# Shaping a nanobody against a bacterial Crp/Fnr regulator

The starting design is a 121-residue nanobody with no reliably modelled way of sitting on its target, a bacterial transcriptional regulator of the Crp/Fnr family. All structures here, and all verdicts on whether binding rises, falls or holds, are computed rather than measured.

Target sequence: MIICEHLLLSQGAKLCSYDPEEYIFNEGTVAKNYFQIRCGTVKLNNYLEDGKEFIHGFPYEGHCIGESYVFTENKYAVNAVALTNCEIIVLDKNKFLQILLKEPELFLKVNKYTADRLHFRYIISGFLSISDPLVKIEKLFSYLRKYFGGQSKHSFLIPYTRQQIAALTGLRVETVIRVVKKMEIQGVVKIDNAKVYF

Starting nanobody: QVQLQESGGGLVQAGGSLRLSCAASGTIFRNQALGWYRQAPGKEREFVAAIRPSGKTEYADSVKGRFTISRDNAKNTVYLQMNSLKPEDTAVYYCAVPNRADEENGDPDYWGQGTQVTVSS

Modelled complex:
């Protein structure tokens, strides 16, 4: 947990349940609250003009979402959507800012999380111009394995479906399916019951 | 980009019934909790009821047992059935996307234009 749940609740936060596919906040709206995920997984997305989904990330338990918009006057540039059943700690943004002013170490923790997300955006942005889908997906998988603490090779479960990988990389799902199969043939990944191990 | 449109308000005698409607864009209807707030002259807006896309409902204590919120997926519409109306139910009723941090007193994320309900004694 970035911020202790008990502290948030003591300052008037509420624990809110969201069903899968329910929106937590919408692109183009004003930030009014701090959101911290107690359990479940969220996706951060947009829909392009042709209706294609683009995904920016999948924050999960202990992460916050949309926190950078509490610090600026910008409207949300993305949607936050429950991917699973979620319980989310929701606190009025002014009360959240008061916590950070009183406890500067918590501001450093929130800022570290935001900075790590910015780093991820730079990594992904660097991939997006790559023409070769195999190179793009392999770089994504290498980053994910490093980020999640690097387990023995071929034992890291890629925690995303082919559709989600497509949305993260800007590729068509057919292309992702083909590339992942090619990676299996080359011995780069192992596939067991549709799950991809890198 | 959000569109919420209320209808169904009017004048009704105490003890009577009225049904309010809120038409929402398909995206909002499918993906957001929708609800009703009301504001009487000179008073703060207050939460009335909400319904989630799953069908789960919440009600303010002052309206439990008298008001029912429901949804019609074919019409992308949420309804508030108000029974056993009292003069103190007189207010402008707003369709809204509730603020999950404080449904009772917080600012909703989106508002409609409102529809007047007047209950005569």
């Amino acid at each position: 947990m970035i911020i202790c749940e008990h502290l948030l609740l003591s300052q008037g936060a509420k624990l809110c349940s969201y069903d899968p596919e329910e929106y937590i906040f919408n692109e183009g709206t004003v930030a009014k609250n701090y959101f911290q995920i107690r359990c479940g997984t969220v996706k951060l997305n947009n829909y392009l003009e042709d209706g294609k989904e683009f995904i920016h990330g999948f924050p999960y338990e202990g992460h916050c979402i949309g926190e950078s918009y509490v610090f600026t006057e910008n409207k949300y540039a993305v949607n936050a959507v429950a991917l699973t059943n979620c319980e989310i700690i929701v606190l009025d943004k002014n009360k959240f800012l008061q916590i950070l002013l009183k406890e500067p170490e918590l501001f450093l923790k929130v800022n570290k999380y935001t900075a790590d997300r910015l780093h991820f955006r730079y990594i992904i942005s660097g991939f997006l111009s790559i023409s070769d889908p195999l190179v793009k997906i392999e770089k994504l998988f290498s980053y994910l394995r490093k980020y999640f603490g690097g387990q023995s090779k071929h034992s890291f479960l890629i925690p995303y479906t082919r559709q989600q990988i497509a949305a993260l990389t800007g590729l068509r799902v057919e292309t992702v399916i083909r590339v992942v199969k090619k990676m299996e043939i080359q011995g780069v990944v192992k596939i067991d019951n549709a799950k991809v191990y890198f | 980009q959000v569109q919420l449109q209320e209808s169904g308000g009017g004048l009704v005698q105490a003890g009577g019934s009225l049904r309010l409607s809120c038409a929402a864009s398909g995206t909002i209807f499918r993906n957001q909790a929708l609800g009703w707030y009301r504001q009487a002259p000179g008073k703060e807006r207050e939460f009335v009821a909400a319904i989630r896309p799953s069908g789960k409902t919440e009600y303010a204590d002052s309206v439990k047992g008298r008001f029912t919120i429901s949804r019609d997926n074919a019409k992308n519409t949420v309804y508030l059935q108000m029974n056993s109306l009292k003069p103190e139910d007189t207010a402008v009723y707003y369709c809204a996307v509730p603020n999950r941090a404080d449904e009772e007193n917080g600012d909703p994320d989106y508002w409609g234009q409102g529809t007047q309900v007047t209950v005569s004694s």

Residues are numbered sequentially along each chain, not by an antibody scheme. Mutations are always in the nanobody, whose binding loops are CDR1, CDR2 and CDR3. Each design is built from, and compared with, the best design so far.

## 1. Arg100Ile

Arg100 lies in CDR3 and has no dependable contacts in the starting model. Is it true that Arg100Ile would impair predicted recognition of the target?

True, recognition is predicted to suffer, so the starting design stays. The variant's placement is also uncertain, leaving no contacts to explain the loss.

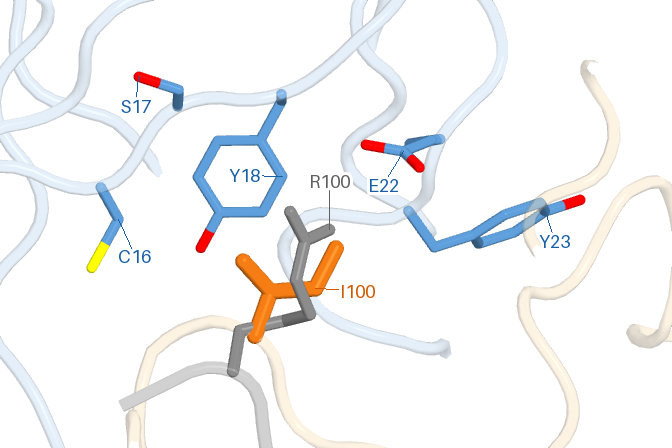
Arg100Ile near target Tyr18 and Glu22, with the old binder laid onto the new pose; in close-ups the old side chain is gray, the new one orange and target residues blue. Only one of the repeated predictions is pictured each time, with dashes for its possible hydrogen bonds; the text goes by what most predictions agree on, which may be fewer bonds.

## 2. Gln32Asn

Gln32, in CDR1, likewise has no known partner. Is the Gln32Asn variant predicted to bind less well than the starting design?

No, it is predicted to bind better and becomes the best design so far. A credible pose appears, with Asn32 hydrogen bonding to target Asn26. The amide is now one carbon closer to the backbone, which may position it better for that bond.

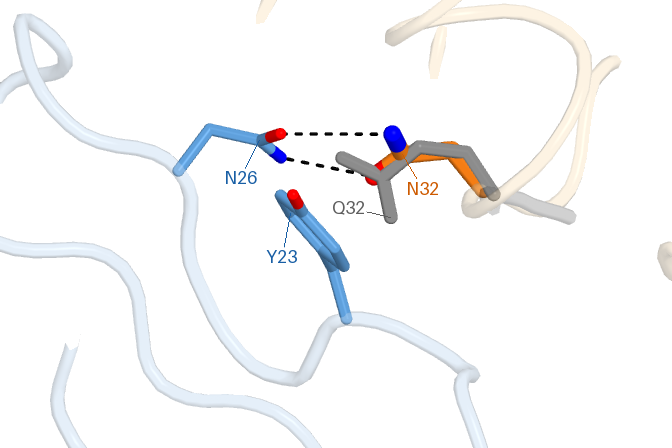
Gln32Asn beside target Tyr23 and Asn26.

## 3. Ala101Tyr

Ala101 in CDR3 rests against Val90, on a target strand. What does Ala101Tyr do to predicted binding?

It reduces it greatly and is dropped. The nanobody no longer docks convincingly. A large ring may be hard to accommodate with the loop as it stands, though no contacts confirm this.

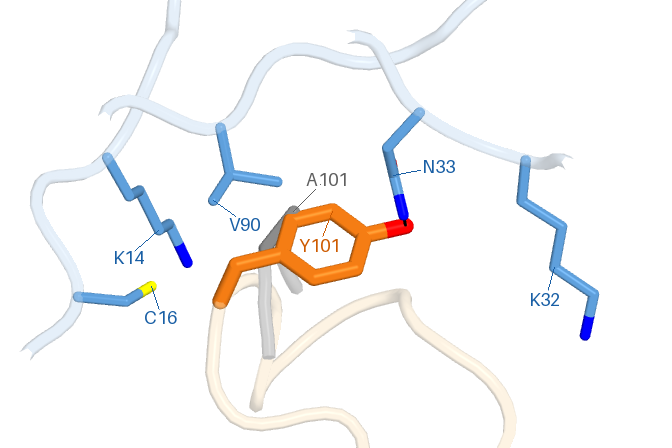
Ala101Tyr near target Cys16, Asn33 and Val90.

## 4. Pro53Trp/Asn99Phe/Asp107Leu/Asp109Tyr

Pro53 in CDR2 touches target Glu22. In CDR3, Asn99 hydrogen bonds to target Asn33, Asp107 contacts target Lys32 and bonds to it through the backbone, and Asp109 meets target Thr29 and forms a salt bridge with Lys32. Would you agree that these four mutations make a better predicted binder?

Disagree; predicted binding is far worse, and the set is discarded. The pose becomes unreliable. Replacing three polar groups with greasy ones around a polar patch plausibly hurts, but no single mutation can be blamed.

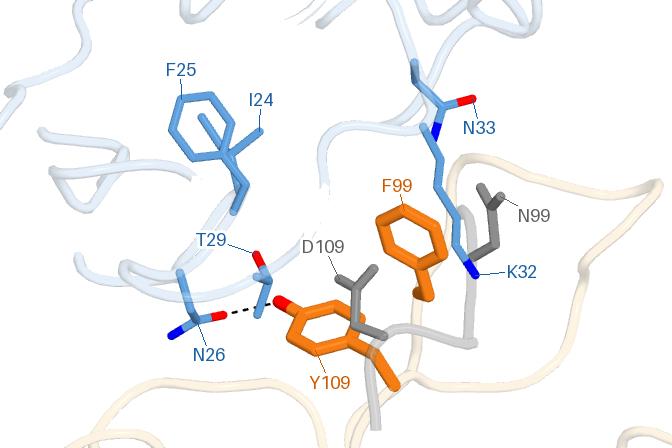
Asp109Tyr and Asn99Phe near target Thr29, Lys32 and Asn33.

## 5. Asn31Thr/Arg52Leu/Ala101Gln/Asp109Leu

Asn31 in CDR1 lies against target Tyr23 and hydrogen bonds to the backbone there and at Glu21. Arg52 in CDR2 bonds to the target's Ser17 backbone and forms salt bridges with its Asp19 and Glu22. Ala101 touches target Val90, and Asp109 meets target Thr29 and Lys32. Does changing all four weaken predicted binding?

Yes, severely, so none is kept. No trustworthy placement remains. Leucines cannot make the salt bridges of Arg52 and Asp109, a likely part of the cost.

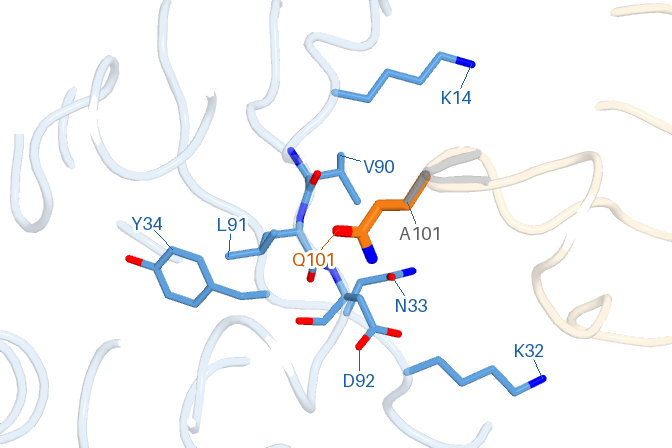
Ala101Gln near target Asn33 and Val90, with the variant laid onto the earlier design's pose.

## 6. Ile28Leu/Arg52Lys/Asp107His/Asp109Pro

Ile28 in CDR1 only grazes target Asn26. Arg52 holds the target's Ser17, Asp19 and Glu22, while both aspartates engage its Lys32 and Asp109 also its Thr29. Is it true that this set would impair predicted recognition?

True, and by a wide margin; it is set aside. The model cannot settle on a pose. Lysine keeps arginine's charge but lacks its broad hydrogen-bonding head, and two acids vanish from beside target Lys32. Either could contribute.

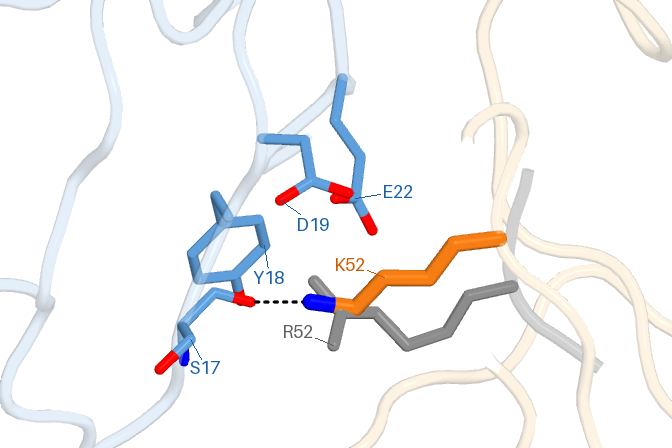
Arg52Lys beside target Ser17, Asp19 and Glu22.

## 7. Asn31Gly/Glu58Lys/Arg100Ile/Asp109Trp

Asn31 engages target Glu21 and Tyr23, while Glu58 in CDR2 has no consistent partner. Arg100 now bonds to the target's Ser17 backbone and pairs with its Glu22, and Asp109 meets its Thr29 and Lys32. Is this variant predicted to bind less well than the best design so far?

No, it is predicted to bind better, and all four mutations carry forward. Gly31 keeps the backbone hydrogen bond with target Tyr23, Ile100 lies against target Tyr18, and Trp109 covers target Phe25 and Thr29. Lys58 stays clear of the interface.

Elsewhere, Asn32 gains contact with target Tyr23, Tyr110 with target Asn26, and Asp107 a salt bridge with target Lys32. Arg52 loses its bridge to target Asp19, and Asp107 and Pro108 lose backbone bonds to Lys32. Burying aromatic target surface probably outweighs the lost polar bonds, but credit cannot be divided here. Arg100Ile hurt on its own in the starting design, so context may matter.

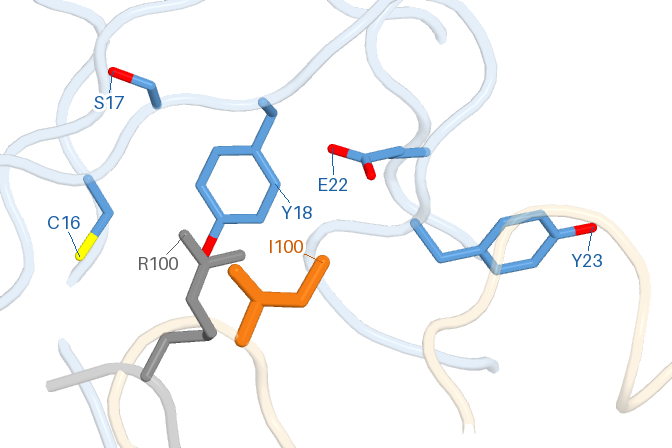
Arg100Ile beside target Ser17, Tyr18 and Glu22.

## 8. Arg30Lys

Arg30 in CDR1 leans on target Tyr47. How does Arg30Lys affect predicted binding?

It leaves it essentially unaltered, and Arg30 stays. Lys30 just brushes target Tyr23 instead, which suggests that the Tyr47 contact adds little.

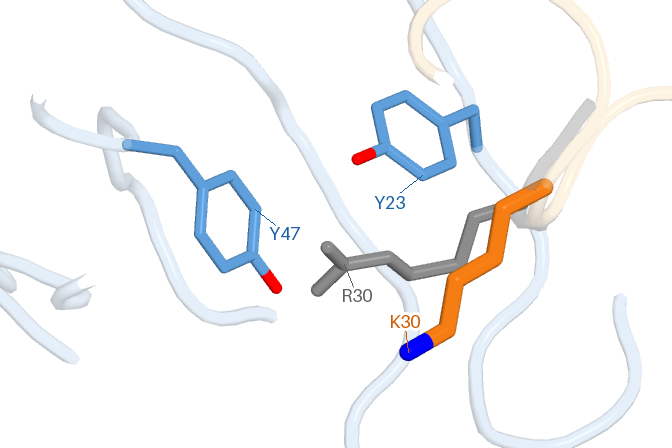
Arg30Lys near target Tyr23 and Tyr47.

## 9. Tyr110Val

Tyr110 in CDR3 sits against target Asn26. Would you agree that Tyr110Val is a better predicted binder?

Disagree; it is predicted to bind worse and is not kept. Val110 makes no lasting contact, probably being too short. Arg30 gains contact with target Tyr23, but Asn32 loses it, and Asn99 loses its bond to target Asn33. The ring may therefore help seat both loops.

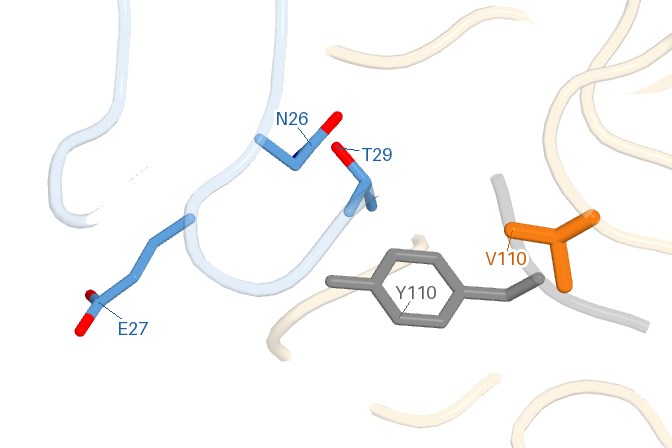
Tyr110Val near target Asn26, Glu27 and Thr29.

## 10. Arg52Val

Arg52 still bonds to the target's Ser17 backbone and pairs with its Glu22. Does Arg52Val weaken predicted binding?

Yes, drastically, so arginine stays. The docking becomes uncertain. Valine offers neither charge nor side-chain hydrogen bonds, and this lone mutation points to Arg52 as an anchor.

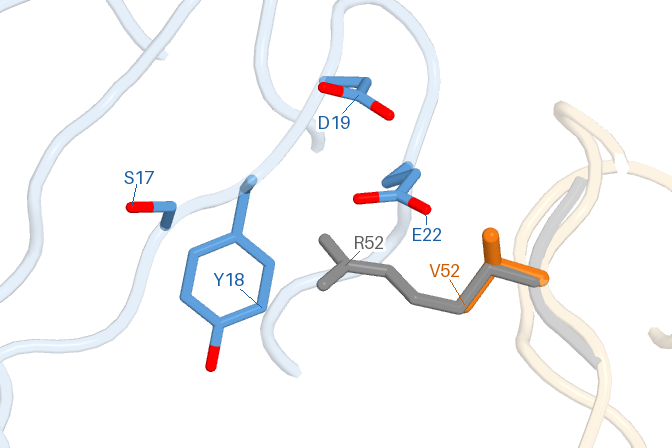
Arg52Val near target Ser17 and Glu22, with the variant laid onto the earlier design's pose.

## 11. Pro53Arg/Ser54Asn/Trp109Leu/Tyr110Ile

In CDR2, Pro53 touches target Glu22 and Ser54 hydrogen bonds to target Asp19. Trp109 covers target Phe25 and Thr29, and Tyr110 meets target Asn26. Is it true that these mutations would impair predicted recognition?

True, heavily, and they are discarded. No dependable pose survives. Losing two rings from CDR3 and a rigid proline from CDR2 could loosen both loops, though the effects cannot be separated.

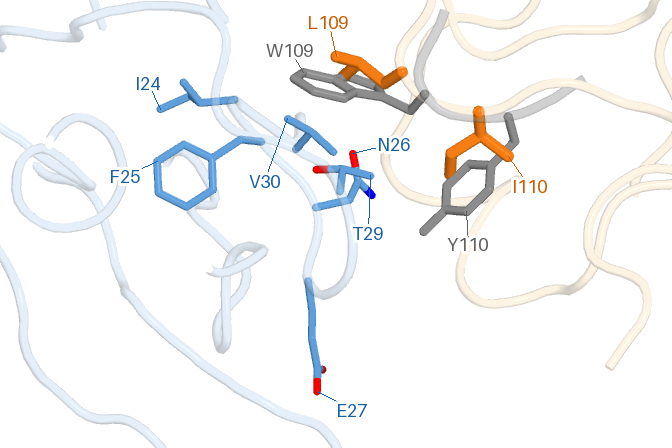
Trp109Leu and Tyr110Ile near target Phe25, Asn26 and Thr29.

## 12. Ile100Val/Ala101Tyr/Pro108Lys/Trp109Asp

Within CDR3, Ile100 touches target Tyr18, Ala101 target Val90, and Trp109 target Phe25 and Thr29. Pro108 has no regular partner. Is this variant predicted to bind less well than the best design so far?

Yes, less well, so it is dropped. Val100 still meets target Tyr18, and Tyr101 fits this time, touching target Cys16 and Val90 and bonding to target Asn33. Lys108 finds no partner, and Asp109 only skims target Lys32. Asn32, Asn99 and Tyr110 lose their contacts with target Tyr23, Asn33 and Asn26, respectively. These losses, with the tryptophan's, apparently outweigh the tyrosine's new contacts.

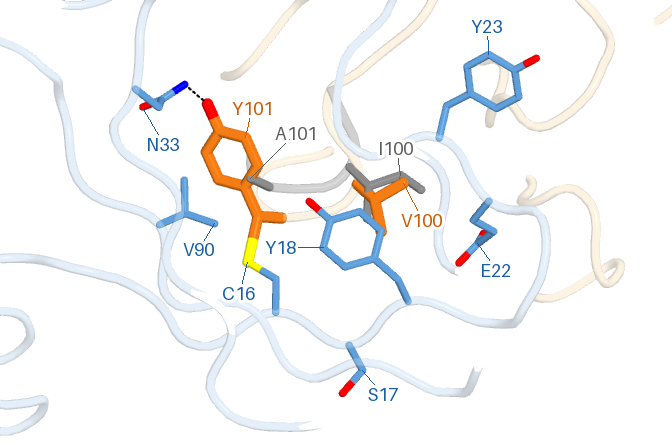
Ala101Tyr and Ile100Val near target Cys16, Tyr18, Asn33 and Val90.

## 13. Gly31Lys

Gly31 makes a backbone-to-backbone hydrogen bond with target Tyr23. What does Gly31Lys mean for predicted binding?

It is sharply reduced, and glycine stays. Lys31 lies against target Tyr23, but the backbone bond is gone. Asparagine and glycine both allowed that bond, perhaps because both adopt backbone angles that lysine takes less readily.

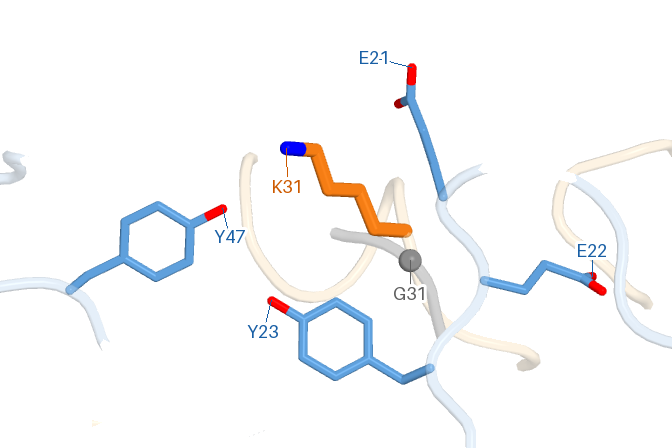
Gly31Lys near target Glu21, Glu22 and Tyr23.

## 14. Ser54Arg

Ser54 hydrogen bonds to Asp19 in a target loop. Would you agree that Ser54Arg is a better predicted binder?

Agree, it is predicted to bind better and becomes the best design so far. Arg54 stretches along target Asp19 and Pro20. Its length probably buries more surface, and its charge may suit this acidic loop, although no salt bridge is modelled.

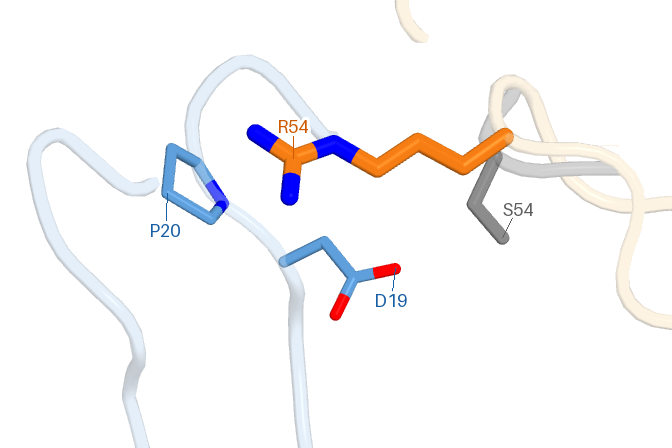
Ser54Arg beside target Asp19 and Pro20.

## 15. Arg52Trp/Pro53Arg/Arg54Tyr/Tyr110Val

Arg52 holds target Ser17 and Glu22, Pro53 touches Glu22, and Arg54 lies along target Asp19 and Pro20. Tyr110 now meets target Asn26 and Thr29. Do these four mutations weaken predicted binding?

Yes, greatly, and none is kept. The nanobody's position is again unresolved. That fits the earlier losses from replacing Arg52 or Tyr110 singly, but says little about the other two mutations.

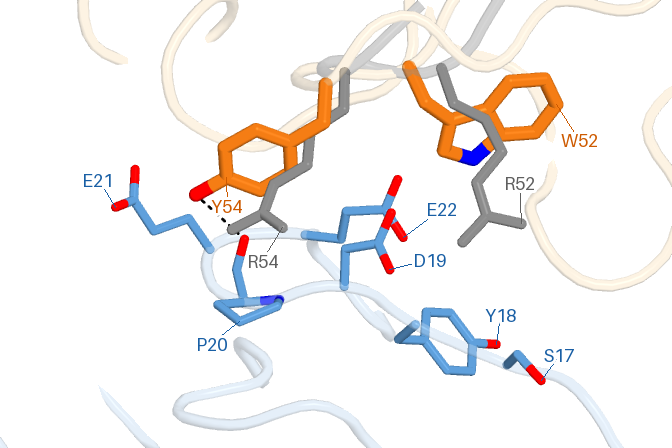
Arg54Tyr and Arg52Trp near target Ser17, Asp19, Pro20 and Glu22.

## 16. Trp109Asp

Trp109 covers target Phe25 and Thr29. Is it true that Trp109Asp, restoring the starting residue, would impair predicted recognition?

True, so tryptophan stays. Asp109 keeps the Thr29 contact and regains its salt bridge with target Lys32, while Ala101 and Asp107 gain backbone bonds to target Lys14 and Lys32, respectively. Even so, covering Phe25 seems worth more, perhaps because exposed polar bonds must compete with water.

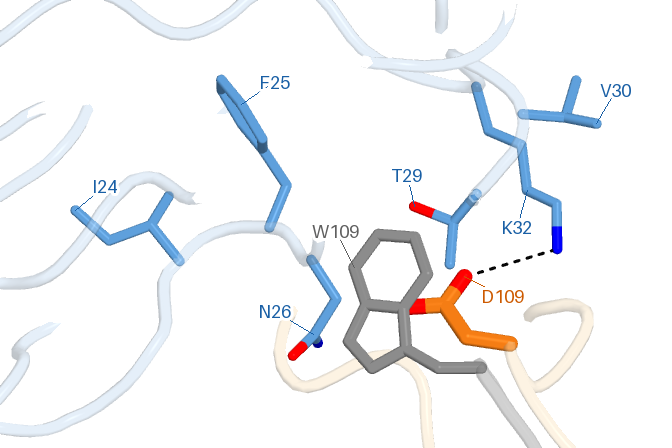
Trp109Asp near target Phe25, Thr29 and Lys32.

## What this target wants

The best overall is design 14, carrying Asn31Gly/Gln32Asn/Ser54Arg/Glu58Lys/Arg100Ile/Asp109Trp. It is predicted to bind far better than the start, with moderate confidence in its interface.

Final nanobody: QVQLQESGGGLVQAGGSLRLSCAASGTIFRGNALGWYRQAPGKEREFVAAIRPRGKTKYADSVKGRFTISRDNAKNTVYLQMNSLKPEDTAVYYCAVPNIADEENGDPWYWGQGTQVTVSS

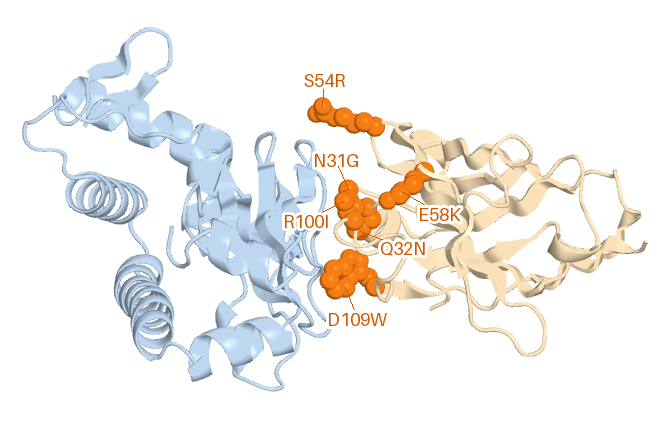
The whole final complex, with the target pale blue, the binder pale orange and side chains that differ from the start as orange spheres.

The predictions favor a binder that follows the target's loop from Asp19 to Lys32 and reaches the neighboring strands. In CDR1, they favor a residue such as Gly31 that preserves the backbone bond to target Tyr23, and the short amide of Asn32 for target Asn26. In CDR2, they favor Arg52 for target Ser17 and Glu22, and Arg54 along target Asp19 and Pro20. Pro53 sits between them but was never changed alone.

In CDR3, they favor large rings: Trp109 over target Phe25 and Thr29, and Tyr110 against target Asn26 and Thr29. Ile100 and Ala101 add nonpolar contacts with target Tyr18 and Val90, and Asp102 and Asp107 pair with target Lys14 and Lys32, though the individual worth of these contacts is less certain.

The predictions argue against replacing Arg52, shrinking the rings at 109 and 110, putting lysine at 31, or trading several polar contacts for greasy side chains without new packing to compensate.